# Designing a minibinder for the strand and loop of a RidA family protein

A threonine sits in a loop just past the first strand of this target, a RidA family protein from Chloroflexota. The strand, the loop and a nearby helix form the site for a 64-residue minibinder. All structures and outcomes here are computational predictions, not measured affinities.

Target: MPKEVIAPTNVHAARGYAHAYRVVNTIYLAGQVGINPTGQLVGQDDVAVQCDQAYENIKRVLEAAGATMSDVVKITQYFKNIEDLAKIREVRKKHFGDHYPAATAVQVASLAMPDLLIEVEAIAVIDS

Starting binder: MTKEERVEAILRAALEKRGLPEAAEAATVRRVPGEDDNLTIIGPPEVAPVPEEVYPEYMAVVRS

Predicted starting complex, target first:
């Protein structure tokens, strides 16, 4: 079986989806948002706080899969308001340091819940 | 019983009841290195999300 589901307990519950699949050395993560491990929104009206939690969630899913943030090769950032891209620059530097994944940023009409300001989708590749 | 063994037992029993004995046998619950009792479920696709019928019991163990 070439694919494995990864279901960490230190991220919010994934209802109706999986947090990640690992296929050989590639990890496909579900999009992550500003929801803490108990399922509560953090950073009401604060895209930087929501972004920080979203990246912390990504990190936790990656650790459960045996990977790290330096293994991330692609991110897609979905913004409610694209002007918020400038506001999360320091948050991305905090989580990625000198690593620069391929990156997309787009504005969307809606995210899954009305108070969400950002969602981040990642793909990671482990060098074996 | 360790926390990971308790979670594994709950998950395996639920999968067996659903007629998925191969997934039950393949389900693995491991500790994630780090600060706390962080666990992960790993296995074939059927092992997650945790079956709804045992979700309260599963969460009670995870949070204990």

In the starting model, the binder's second strand pairs with the target through backbone hydrogen bonds: L39 with target T9, I41 with A7, and G43 with V5. The binder's third helix lies alongside, and its loop residue V32 rests on target E63 and A64. Each mutant is made from the running best and compared with it.

## The paired strand and its surroundings

The first mutant, P56D, replaces a third-helix proline that has no steady contact with the target. The modelled interaction gets stronger, and the edit is kept. D56 makes no steady contact either, but binder Y55 shifts from target R15 to A13, and binder M59 settles against T9. Removing a proline may let the helix sit more comfortably.

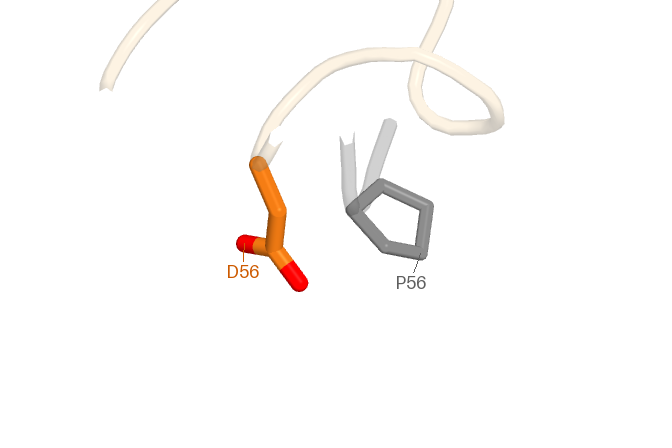
The binder's P56D edit, with the old side chain in gray and the new one in orange; target residues, blue in the close-ups, are too distant to appear here. In every panel, a dashed line is a polar contact in that particular model; the description keeps to bonds found in a majority of the models.

Next, the binder receives A13E, E35S and T40A together. The first two positions have no lasting target contact, while strand residue T40 hydrogen-bonds to the backbone of target A7 and packs against P8 and A64. The calculation favors this mutant, so all three edits carry forward. A40 retains only the A64 contact, and E13 and S35 add none. The threonine's hydrogen bond appears dispensable, though no single edit can take the credit.

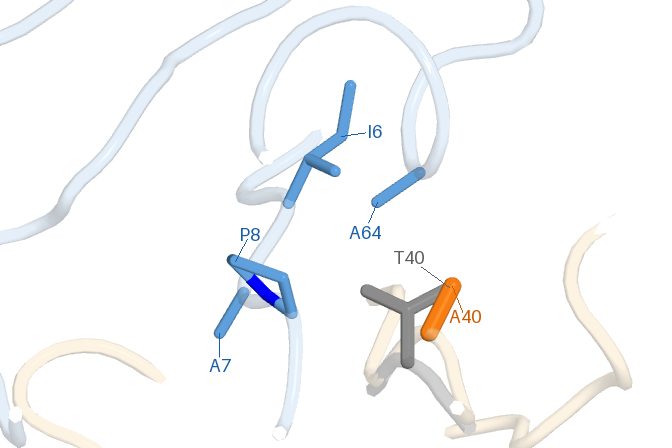
T40A beside target I6, A7, P8 and A64.

L39P alters the strand residue whose backbone hydrogen-bonds with target T9. It is strongly disfavored, and the calculation cannot place the binder with confidence. Proline lacks a backbone NH and restricts the chain's shape, which probably disrupts the strand pairing.

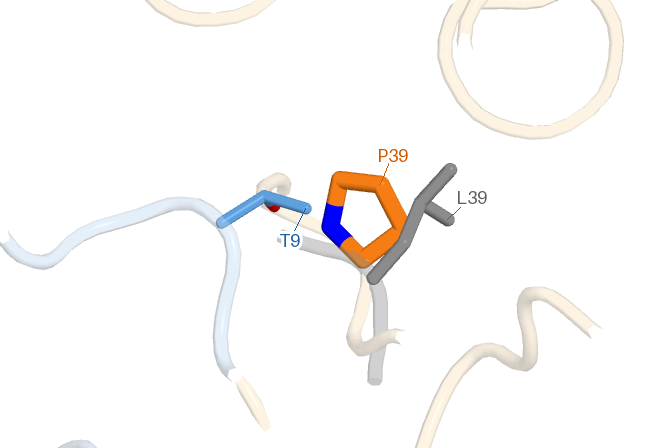
L39P next to target T9.

In the binder's first strand, R30W replaces an arginine that only grazes target A64, A65 and G66. The modelled interaction gets much weaker, and no reliable arrangement of the complex emerges. Such light contacts do not explain the loss. A rigid indole may crowd the end of the target helix or disturb the binder's own fold.

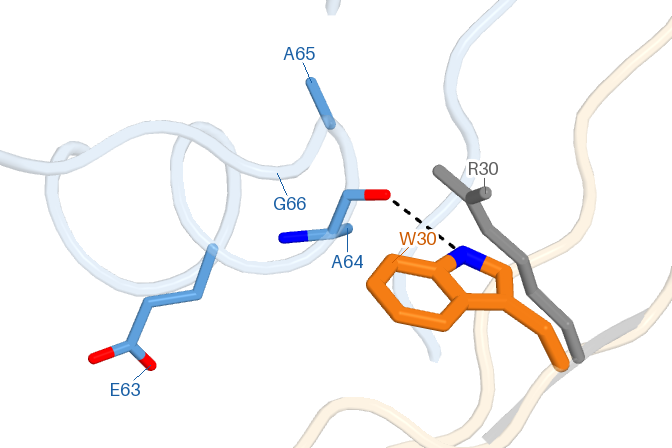
R30W near target E63, A64, A65 and G66.

## The third helix and the binder's loops

P51A removes another third-helix proline without a steady target contact. This edit is computed to be highly favorable and joins the running best. A51 also stays clear of the target, while binder I42 regains a contact with I6 and binder A48 loses one with A18. Alanine restores a backbone NH and suits helices, so the benefit plausibly comes from the binder's own structure.

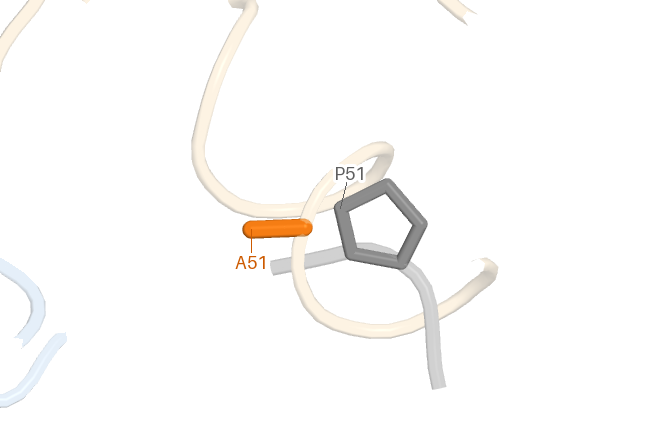
P51A, with no target residue near enough to be drawn.

Near the end of that helix, V62T changes a valine that packs against target T9. The calculation strongly disfavors it. T62 does not hold that contact, and binder M59 loses T9 as well. New contacts, including a salt bridge from binder E52 to target R15, fail to compensate. Swapping a methyl for a hydroxyl probably spoils the nonpolar packing around T9.

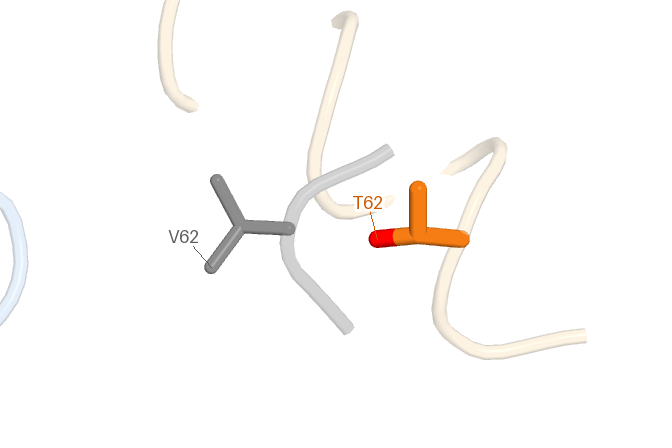
V62T, with the old binder overlaid on the new pose and no target residue in range.

The following mutant combines V32W, N38Q and A48W. Beforehand, V32 rests on target E63 and A64, N38 on N10, and A48 on V5. The modelled interaction becomes far weaker. W32 keeps the valine's partners, whereas Q38 merely brushes T9 and N10. W48 spreads over target V5, A7, A14 and A18 and hydrogen-bonds to the backbone of Y17. That wider footprint does not rescue the combination, and the cause could be added bulk, the loosened hold at position 38, or both.

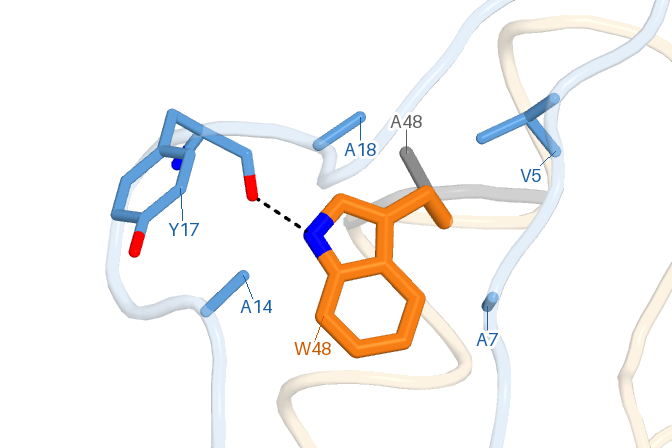
A48W among target V5, A7, A14, Y17 and A18.

A27V and D36P change binder loop residues that have no steady contact with the target. The pair is computed to be favorable, and both edits stay. Neither new side chain engages the target, but neighboring D37 gains a backbone hydrogen bond to T9. Proline may steady the loop in a useful shape, although its effect cannot be separated from the valine's.

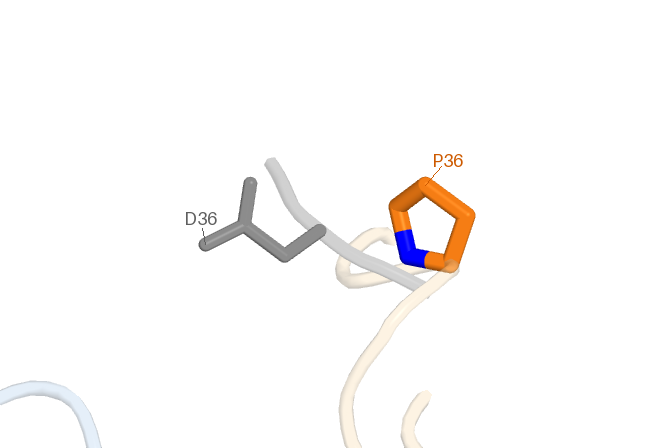
D36P, shown with the old binder superimposed on the new pose and no target residue close by.

## The helix face along the target loop

Y55L replaces the tyrosine lying against target A13. The modelled interaction gets weaker. L55 packs against target A7 and T9 instead, and binder D56 gains a salt bridge to R15. Meanwhile, the binder loses the contacts from V32 to E63, D37 to T9 and A40 to A64. The shorter side chain may let the binder settle at a less suitable angle.

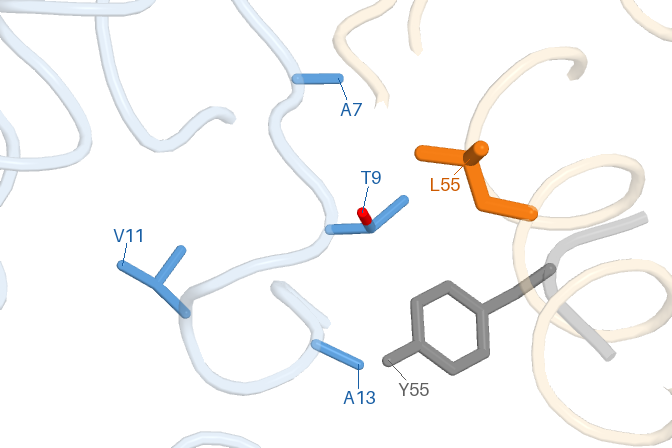
Y55L with target A7, T9, V11 and A13.

Another mutant makes V32L, I42V and Y55W, at positions touching target E63 and A64, E4, and A13, respectively. The computed interaction is essentially unchanged, so the running best stands. L32 keeps only A64, V42 touches E4 and I6, and W55 covers H12 and A13. A larger aromatic seems acceptable at 55, though gains and losses among the edits could cancel.

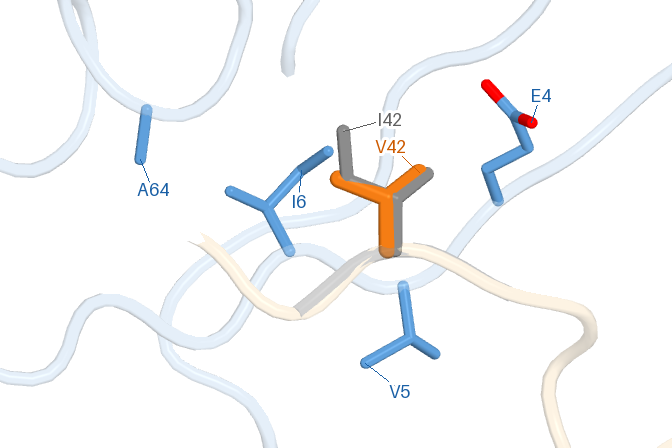
I42V alongside target E4, V5, I6 and A64.

A48S, Y55M and V62I all fall in the third helix, where the original residues meet target V5, A13 and T9, in that order. The calculation disfavors the set. M55 and I62 keep their partners, but S48 makes only glancing contact with V5 and A18. A polar serine beside V5 or the missing ring at 55 could be responsible, and the isoleucine cannot be ruled out.

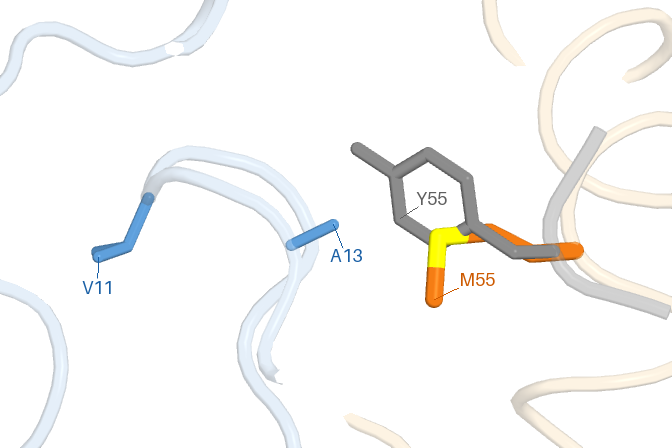
Y55M near target V11 and A13.

E52Y replaces a glutamate that lies against target R15 and hydrogen-bonds to the backbone of G16. The calculation is about neutral, and the edit is not adopted. Y52 packs against R15 and hydrogen-bonds to it, suggesting that a negative charge is not essential here. Elsewhere, binder S35 and P36 gain hydrogen bonds to target N10, while L39 loses its backbone-to-backbone bond with T9.

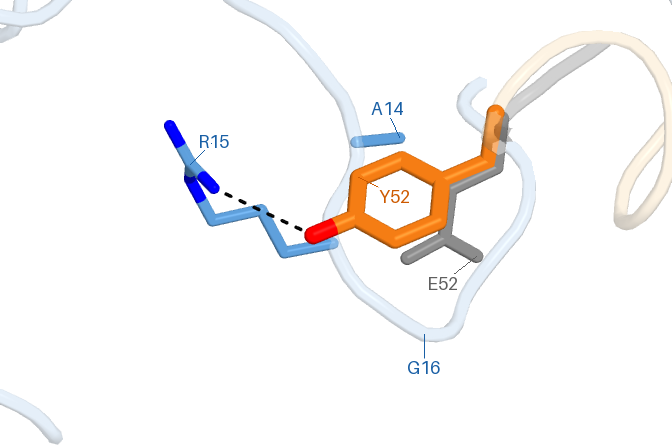
E52Y beside target A14, R15 and G16.

## The two ends of the paired strand

D37E lengthens the loop residue that makes a backbone hydrogen bond to target T9. The modelled interaction gets stronger, and this becomes the running best. E37 keeps that bond, binder S35 and P36 hydrogen-bond to N10, and S35 packs against E63. The loop may fit better, but the same new contacts accompany E52Y without a gain, so they cannot fully explain the result.

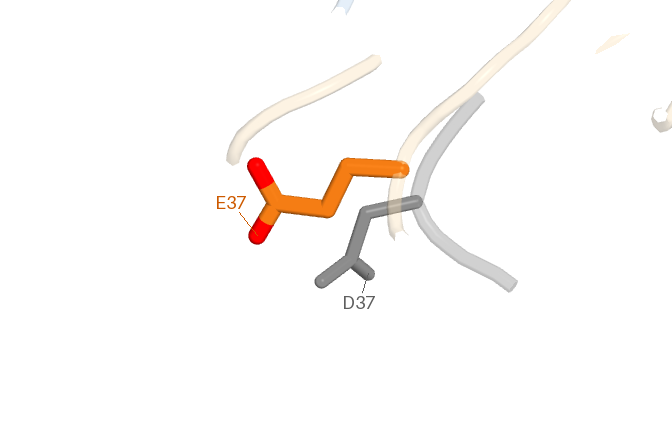
D37E, with no target residue within drawing distance.

At the start of the third helix, P45L replaces a proline nestled against target K3 and Y21. It is computed to be highly unfavorable. L45 touches the same residues, yet the distant binder loop loses its contacts from S35 to E63 and from P36 to N10. Proline suits the first turn of a helix, and its rigid ring may set the binder's alignment.

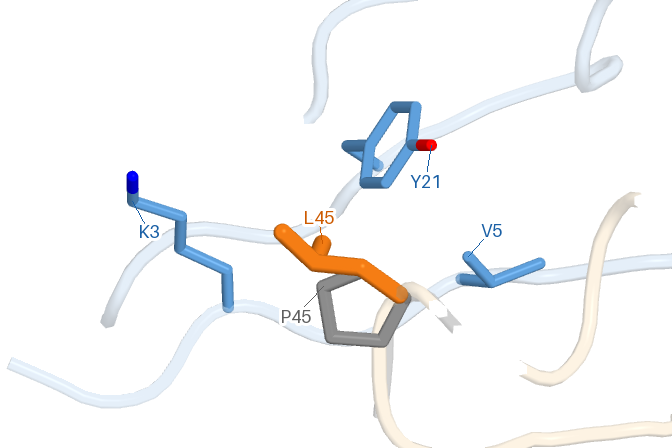
P45L with target K3, V5 and Y21.

N38Q and G43F change both ends of the paired segment. In the running best, N38 packs against target P8 and N10 and hydrogen-bonds to N10 and the backbones of T9 and R60, while G43 pairs with V5. The calculation strongly disfavors this mutant and finds no dependable binding mode. Glutamine may be too long for the asparagine's network, or phenylalanine too large for the glycine's place. Both mutants containing N38Q fare poorly, but neither isolates it.

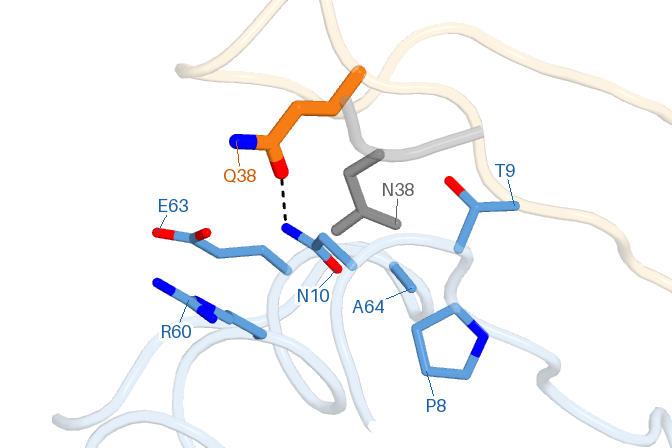
N38Q among target P8, T9, N10, R60, E63 and A64.

E37D and G43I alter residues that make backbone hydrogen bonds to target T9 and V5, respectively. The modelled interaction weakens. I43 preserves the pairing and adds packing against V5, but D37 has no steady contact and binder S35 lets go of N10 and E63. Because E37D undoes a favored edit, the loss need not come from the isoleucine.

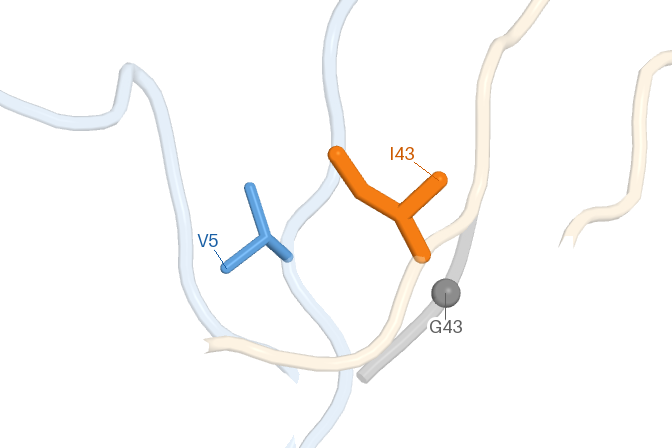
G43I against target V5.

## What the target wants

The best design overall is the D37E mutant, which carries A13E, A27V, E35S, D36P, D37E, T40A, P51A and P56D. Its interface is confidently predicted, and its modelled interaction is much stronger than the starting binder's.

Final binder: MTKEERVEAILREALEKRGLPEAAEAVTVRRVPGSPENLAIIGPPEVAPVAEEVYDEYMAVVRS

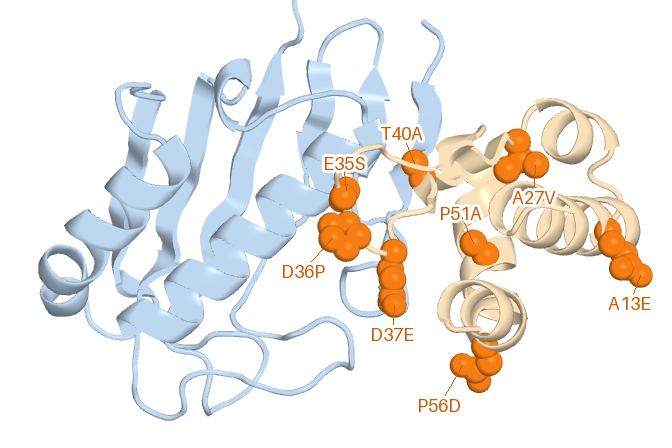
The final complex, with the target in pale blue, the binder in pale orange and the changed side chains as orange spheres.

The predictions favor a binder strand whose backbone meets target V5, A7 and T9 through positions 43, 41 and 39. Alanine suffices at binder position 40, against target A64, and glycine remains the best-supported choice at 43. Leading into the strand, the favored loop has S35, P36, E37 and N38, which supply hydrogen bonds around target T9 and N10.

Along the third helix, the calculations favor proline at 45 against target K3 and Y21, and valine at 62 against T9. An aromatic at 55 against target A13 and a small nonpolar residue at 48 against V5 also appear suitable. Position 52 accepts glutamate or tyrosine beside target R15.

The predictions argue against proline at 39, 51 or 56, tryptophan at 30, leucine at 45 or 55, and threonine at 62. They also suggest caution with glutamine at 38 and large side chains at 43 or 48, which are tested only in combinations. Extra contacts alone are a poor guide here, since several favored edits lie away from the target and probably act by shaping the binder.